Engineer: The target is an SCP2 domain-containing protein from Heyndrickxia.

Target sequence: MDSFFERLIQELDNRKHLNALFPNRPIMIKFVCDKEEWGLYISKNSCSIMKKDIGESNLEIHASKPILCHLLNGHIRLSQLVKNNELTLYGSYRLSLLLESILWLSKDYQIA

Starting nanobody sequence: QVQLVESGGGLVQAGGSLRLSCAASGSTSGIDIMGWYRQAPGKQRELVAAISGLGYTNYADSVKGRFTISRGNAKNTVYLQMNSLSVEDTAVYYCAATTIIISPSNVREEDFDYWGQGTQVTVSS

This is the structural model for those sequences.
């Protein structure tokens, strides 16, 4: 899982123009799989993954490892996984739409 | 708990080379970024180089082209190859590690939770 998150973080760093989608106030999105959790921290200046001391989150996402991998690599939309009952969301619906947009636009796909 | 142990420091003439090693032990499975900082007498500690779990790197401008950071196969060991050394490279070199996944170009000193004791590098003219 760490490598999927690292690829996402590096893609976001390579595509600085996507920072326009980042909220002015910092947000925390928690991904939960089995005994493991990752906190995606998003602010206007940075994007990172925390594995310890994640704290409160604005959105939690629960799924199996294969499902999280498909989501993080942009192969399938978050909304589709929820519709298929393959992924469960807790918290802000608005943030789920933001996350979906970020994951979709961070794919290795050129936008002219 | 993670322990970082540096090795490879010493005395070298200007123009020479050294290779620093840092081994992480303990609960290392969560470590993503490892890096090197240095502190010269009377100066603030500064980033030298950082490397992520997938091998992305960042270097201070003052060492680009001369220093190379690399990571061992098990990813809990980091190396700093230092070439074309000058007296300005004289410092205590510290290994550092964090579990935060962030681009090495955006990592900050306060993001590092684990630090080694440091190893002295002295470059003589």

Analyst: All structures and changes in binding here are computed, not measured.

Engineer: The first design changes the binder's L to E at position 54 and I to S at position 101. In CDR2, L54 rests against target S3 and E6, with a backbone hydrogen bond to E6. In CDR3, I101 lies against target D2, F5, E6, I49 and K51, pairing backbones with I49. Is this bad news for binding?

Analyst: Yes, predicted binding suffers badly, and no reliable pose emerges. Losing nonpolar packing is a plausible cause, though either edit could be responsible. The starting design remains the incumbent.

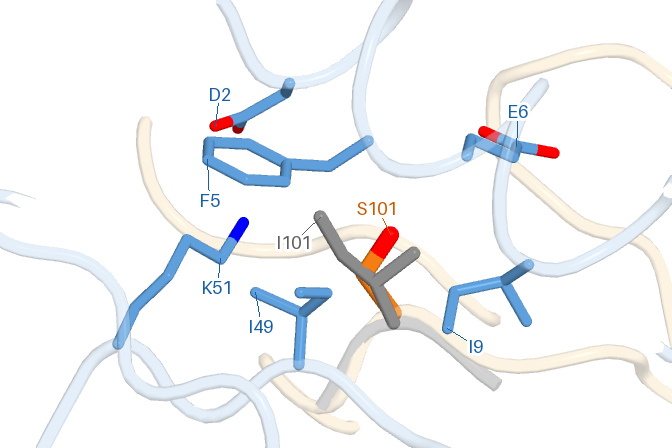
I to S at position 101, overlaid on the earlier pose, with the old side chain gray, the new one orange and target residues including F5, E6 and I49 blue. Only one of the repeated predictions is pictured each time, with dashes for its possible hydrogen bonds; the text goes by what most predictions agree on, which may be fewer bonds.

Engineer: Take D to A at position 113, a CDR3 residue with no lasting target contact. Is it true that binding would be unaffected?

Analyst: No, binding is predicted to rise. The alanine makes no lasting contact either, so the contacts don't explain the gain. This design becomes the incumbent.

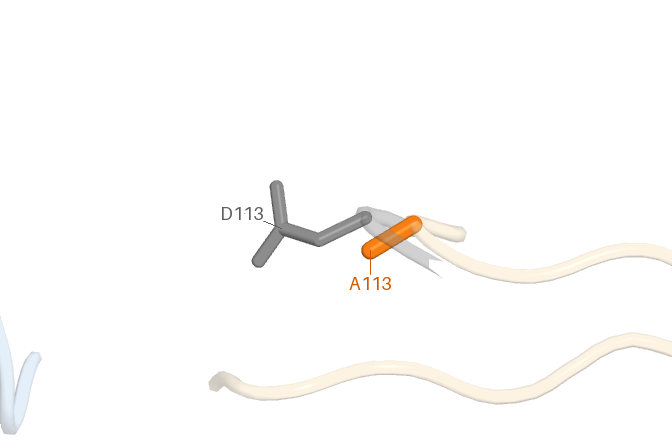
D to A at position 113, with no target residue near enough to draw.

Engineer: Binder S105 and N106 both hydrogen-bond to target D13. Would S to H at position 105 with N to K at position 106 raise or lower binding?

Analyst: Lower it, the prediction says, so neither is kept. The lysine lies against target D13, forms a salt bridge with it and hydrogen-bonds to the target's N45 backbone, while the histidine only grazes D13. The new bonds may not repay the loss of the old ones.

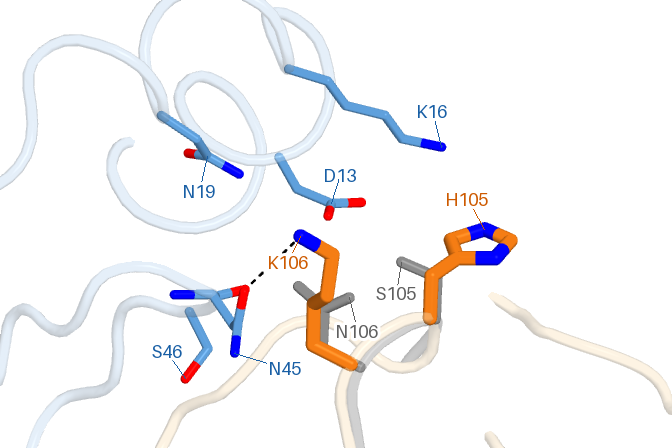
S to H at position 105 and N to K at position 106, with target D13 and N45.

Engineer: In CDR1, binder D32 sits near the like charge of target E6, to which binder S52 hydrogen-bonds. Would D to Y at position 32 with S to M at position 52 disrupt binding?

Analyst: Yes, modelled binding weakens, and the incumbent stays. The tyrosine touches and hydrogen-bonds to target D2. The methionine leans on target E6 without replacing the serine's hydrogen bond, which may be the cost.

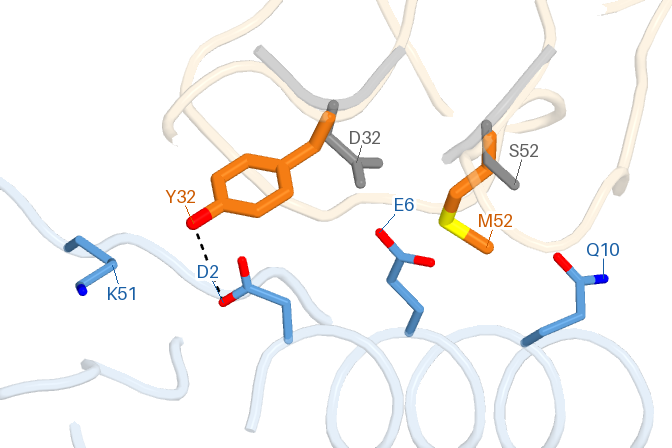
D to Y at position 32 and S to M at position 52, with target D2 and E6.

Engineer: Binder S103 hydrogen-bonds to target Q10 and D13 and sits against the latter, while binder P104 just brushes Q10. Is S to R at position 103 with P to N at position 104 favourable or unfavourable?

Analyst: Strongly unfavourable in the prediction, and both are dropped. There is no trustworthy pose to interpret. Replacing a rigid proline with asparagine might loosen the loop, but this pair cannot assign blame.

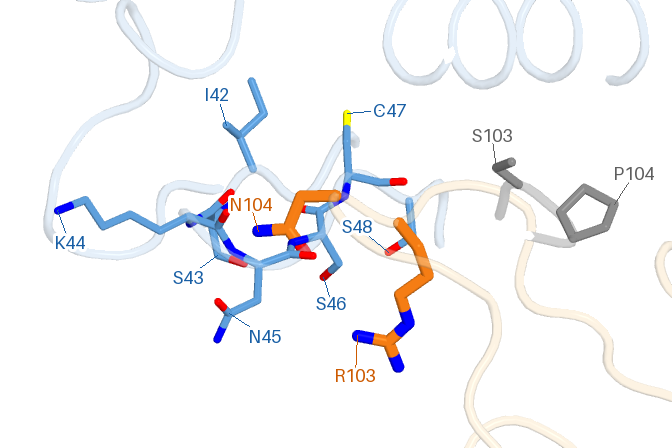
S to R at position 103 and P to N at position 104, overlaid on the earlier pose, with target N45, S46 and C47.

Engineer: The incumbent's I101 contacts target D2, E6 and I49 and pairs backbones with I49. Does I to L at position 101, on its own, give a tighter hold?

Analyst: Seemingly not; the predicted grip loosens sharply, with no dependable pose. Isoleucine stays. Leucine is similarly greasy but branches farther from the backbone, so shape probably matters here, and isoleucine's preference for extended backbones may help it pair with the target strand.

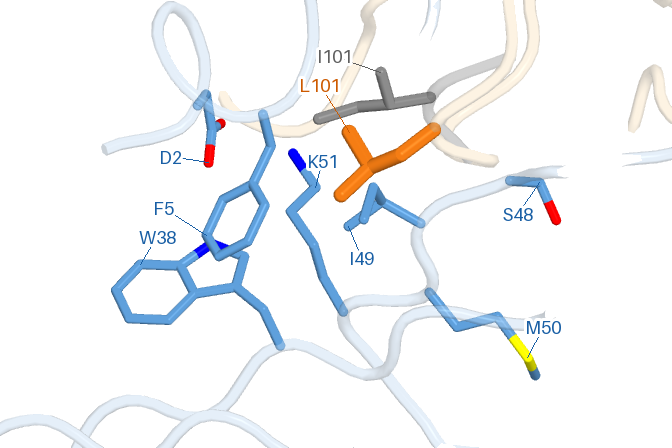
I to L at position 101, overlaid on the earlier pose, with target F5, W38 and I49.

Engineer: Now L to K at position 54 joins I to L at position 101. Binder L54 lies along target S3, E6 and R7, and binder I101 against D2, E6 and I49. Is that bad news for binding?

Analyst: Yes, computed binding suffers heavily, no pose is convincing, and the incumbent stands. The edit at position 101 does that alone, so this says little about the lysine.

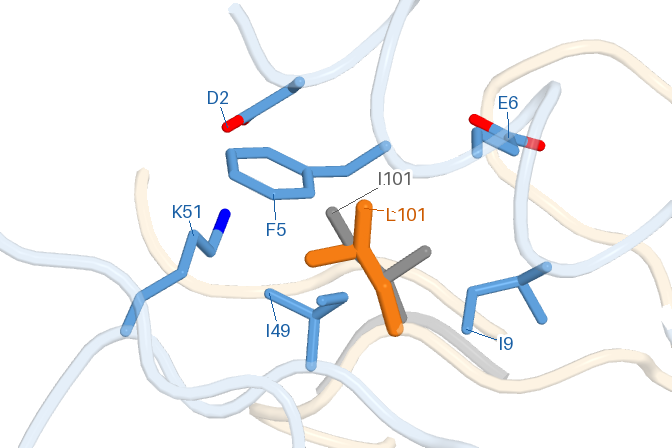
I to L at position 101, with target F5, E6, I9 and I49.

Engineer: Consider L to R at position 54 and S to F at position 103. The leucine covers target S3, E6 and R7, and the serine bonds to target Q10 and D13. Would binding be unaffected?

Analyst: No, it is predicted to drop steeply, with no clear placement of the binder, so neither is kept. The arginine might be repelled by target R7, and phenylalanine cannot replace the serine's hydrogen bonds, but neither effect is isolated.

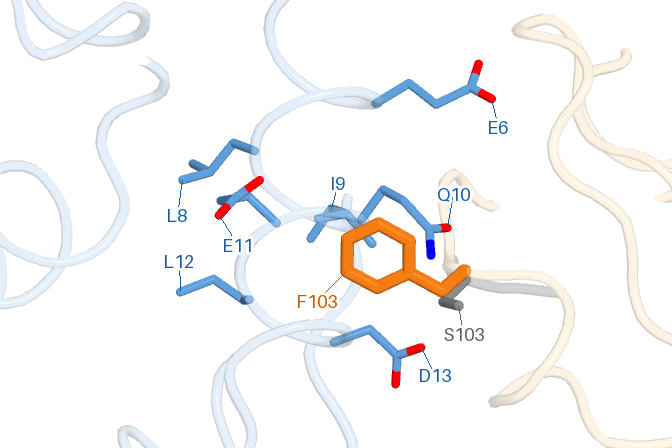
S to F at position 103, overlaid on the earlier pose, with target I9, Q10 and D13.

Engineer: Would S to M at position 52 alone, replacing the hydroxyl that bonds to target E6, raise or lower binding?

Analyst: It is expected to lower it, so serine stays. Methionine again merely rests against target E6. That carboxylate seems to prefer a small hydrogen-bond donor to a nonpolar neighbour.

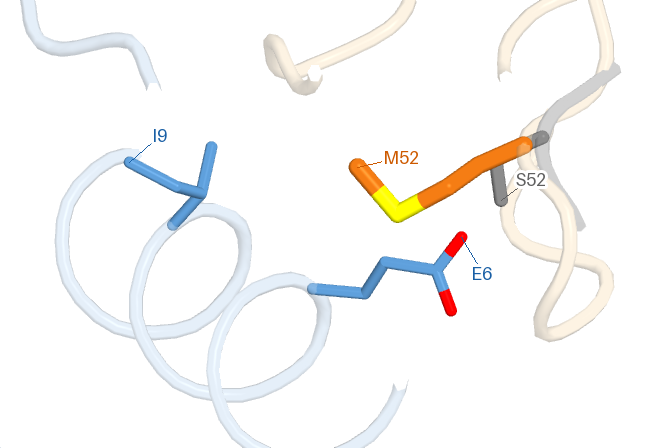
S to M at position 52, with target E6 and I9.

Engineer: Would D to H at position 32, removing the negative charge beside target E6, disrupt binding?

Analyst: Yes, predicted binding falls, and the edit is dropped. The histidine hardly reaches target E6. Apparently, removing the like charge is not enough by itself.

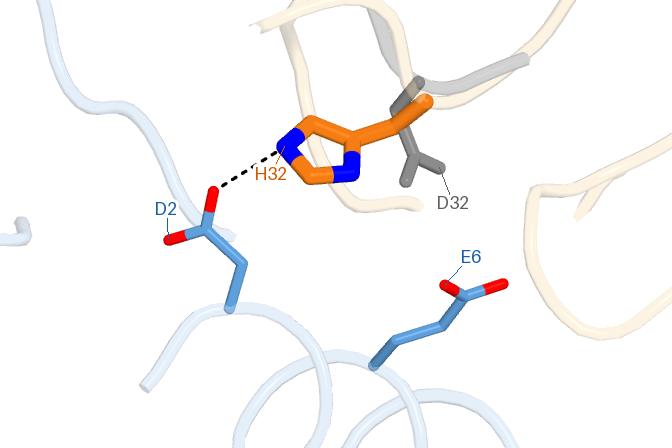
D to H at position 32, with target D2 and E6.

Engineer: Binder G53 only skims target E6, while binder I101 sits against target D2, E6 and I49. Is G to V at position 53 with I to N at position 101 favourable or unfavourable?

Analyst: Very unfavourable, as modelled, and no credible pose appears. Asparagine probably gives up the isoleucine's packing, and valine could strain CDR2, though their shares are unknown. The incumbent holds.

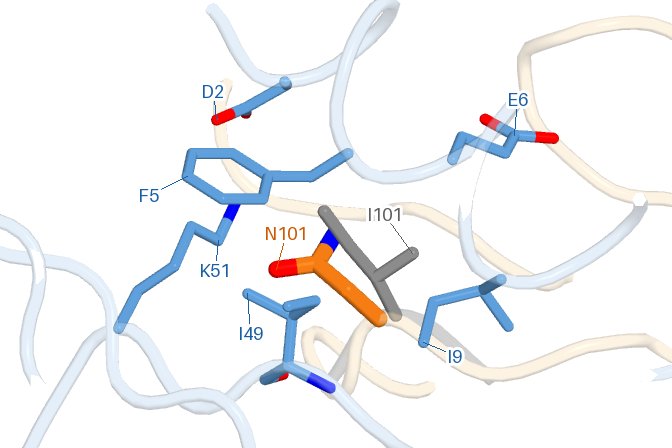
I to N at position 101, overlaid on the earlier pose, with target F5, E6 and I49.

Engineer: Take D to N at position 32 and P to L at position 104. The aspartate sits near target E6, and the proline grazes target Q10. Does this design hold on more tightly?

Analyst: Seemingly yes, by the prediction, and both edits join A113 in the incumbent. Binder N32 hydrogen-bonds to target E6, while L104 has no persistent contact. Binder Y114 gains a hydrogen bond to target K52, and binder S103 loses its bond to Q10. Turning repulsion into a hydrogen bond without adding bulk plausibly helps, although the loop edit may contribute.

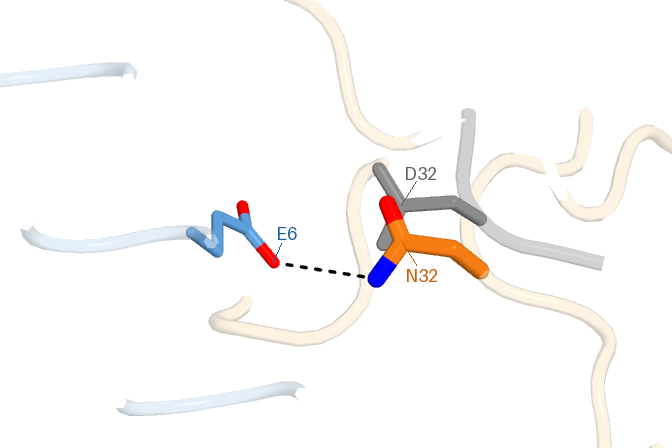
D to N at position 32, with target E6.

Engineer: Binder S105 hydrogen-bonds to target D13. Is S to R at position 105 bad news for binding?

Analyst: No, the predicted effect is about neutral, and serine stays. The arginine forms a salt bridge with target D13 and a hydrogen bond to target N14. The cost of ordering and desolvating a long side chain may cancel those gains.

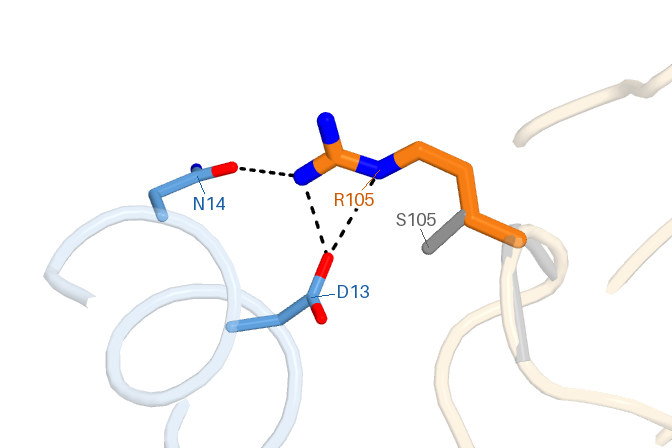
S to R at position 105, with target D13 and N14.

Engineer: Suppose G to I at position 30 accompanies S to R at position 105. The CDR1 glycine has a backbone hydrogen bond to target K51, and the serine bonds to target D13. Would binding be unaffected?

Analyst: Yes, essentially unaffected in the model, so the incumbent stays. The arginine again engages target D13 and N14, and the new isoleucine only brushes target K51 and K52. Binder S29 takes over the backbone bond to K51, while binder I101 trades target F5 for K51. These exchanges seem to balance.

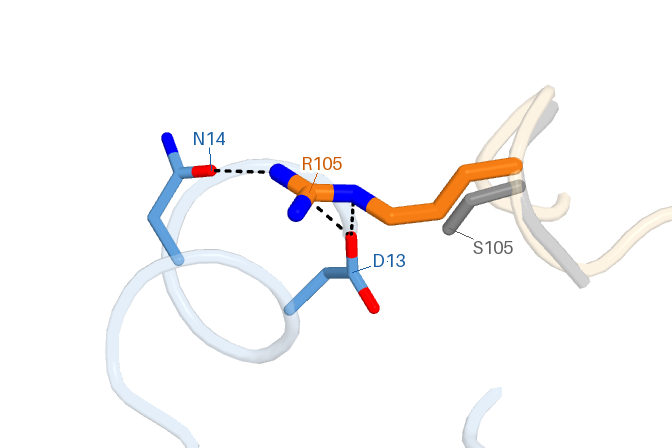
S to R at position 105, shown beside target D13 and N14.

Engineer: Binder S103 touches and hydrogen-bonds to target D13, and binder Y114 bonds to target K52. Would S to R at position 103 with Y to W at position 114 raise or lower binding?

Analyst: Raise it, the prediction says, and both enter the incumbent. The arginine lies against target I9, D13, S46 and C47, forms a salt bridge with D13, and hydrogen-bonds to N19 and the backbones of L12 and N45, despite the target's positive K16 nearby. The tryptophan has no stable contact. Binder Y56 gains packing and a hydrogen bond with target E11, and binder I101 trades target F5 for I9. The bonds from binder G30 to target K51 and binder N106 to target D13 disappear.

The arginine's reach from helix to strand probably drives the gain, though it isn't isolated. Its poor showing alongside N104 suggests that it depends on the surrounding binder residues.

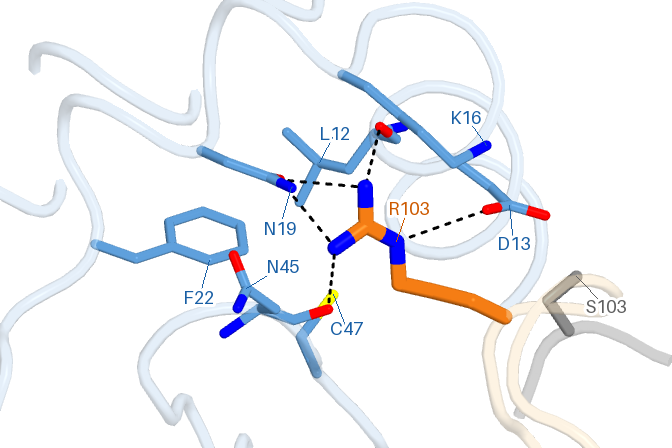
S to R at position 103, with target L12, D13, K16, N19 and N45.

Engineer: Binder L104 now makes backbone hydrogen bonds to target Q10 and D13, and binder S105 bonds to D13 through both backbone and side chain. Would L to Y at position 104 with S to W at position 105 disrupt binding?

Analyst: Yes, predicted binding is severely disrupted, leaving no reliable pose. Adjacent aromatic rings may keep the loop from settling against the target helix. Neither is kept.

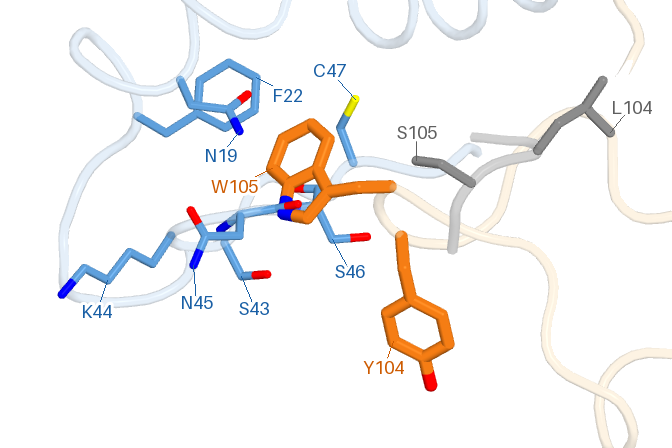
L to Y at position 104 and S to W at position 105, overlaid on the earlier pose, with target N19, F22 and N45.

Engineer: Binder Y56 lies on target Q10 and E11 and hydrogen-bonds to E11, while binder I101 contacts target D2, E6, I9 and I49. Is Y to W at position 56 with I to V at position 101 favourable or unfavourable?

Analyst: Markedly unfavourable, as computed, so the incumbent stands. The tryptophan spreads to target N14 but loses the E11 hydrogen bond. The valine keeps the backbone pairing with target I49 but no longer reaches D2. Either loss may matter, and a regained bond from binder N32 to target E6 does not compensate.

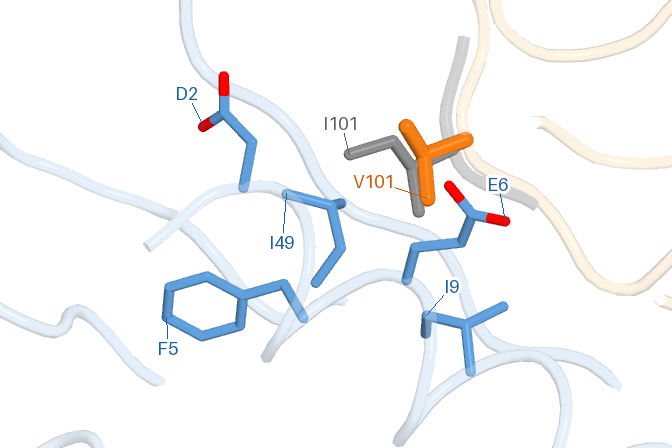
I to V at position 101, with target D2, E6, I9 and I49.

Engineer: What about L to P at position 104 with S to R at position 105? The leucine's backbone bonds to target Q10 and D13, and the serine bonds to D13. Does this design grip more tightly?

Analyst: Seemingly not; its predicted grip loosens greatly, and it is set aside. The proline makes no lasting contact, and the arginine forms a salt bridge with target D13 but sits near the target's positive K16. Binder I101 and R103 pick up target F5 and Q10 respectively, yet binder G53 loses its bond to target E6, and binder L54 leaves S3 and R7. Proline lacks a backbone NH and may reshape the loop enough to shift CDR2, though the arginine could contribute.

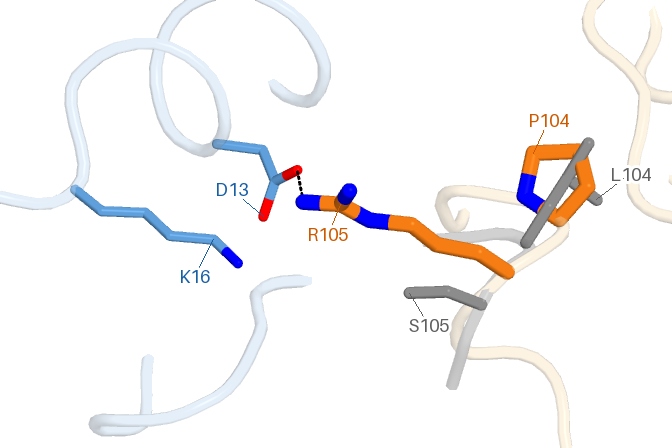
L to P at position 104 and S to R at position 105, with the old binder overlaid on the new pose beside target D13 and K16.

Engineer: Which design is best overall?

Analyst: The one with D to N at position 32, S to R at position 103, P to L at position 104, D to A at position 113 and Y to W at position 114. It is predicted to bind far better than the start, with a confidently modelled interface.

Its sequence: QVQLVESGGGLVQAGGSLRLSCAASGSTSGINIMGWYRQAPGKQRELVAAISGLGYTNYADSVKGRFTISRGNAKNTVYLQMNSLSVEDTAVYYCAATTIIIRLSNVREEDFAWWGQGTQVTVSS

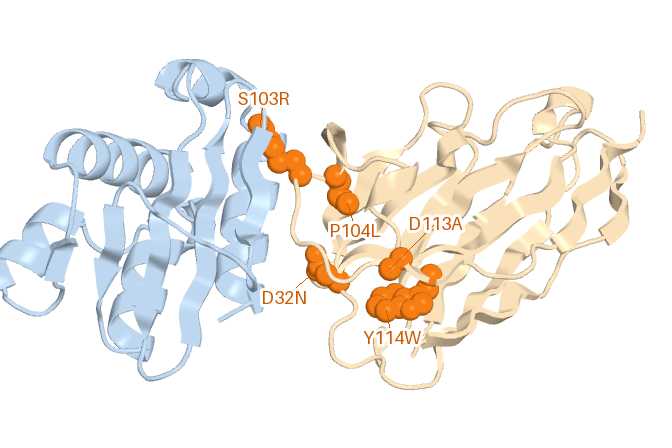
The whole final complex, with the target pale blue, the binder pale orange and side chains that differ from the start as orange spheres.

Engineer: What does this target want from a binder?

Analyst: The predictions favour a CDR3 that spans helix and strand. That means isoleucine at position 101 fitting against target I9 and I49, arginine at 103 reaching target D13 and N19, and a backbone at 104 and 105 free to bond to the helix. In CDR2, they favour small S52 and G53 bonding to target E6, nonpolar L54 along the helix, and Y56 bonding to target E11. Asparagine at binder position 32 looks suitable, although its bond to E6 comes and goes. Alanine at 113 helps for reasons the contacts don't reveal.

They argue against replacing binder I101, even with leucine, and against methionine at 52 or histidine at 32. Charges at 54 and aromatics at 103 to 105 also fare poorly, though only paired edits support that. An added salt bridge to target D13 does not by itself improve predicted binding.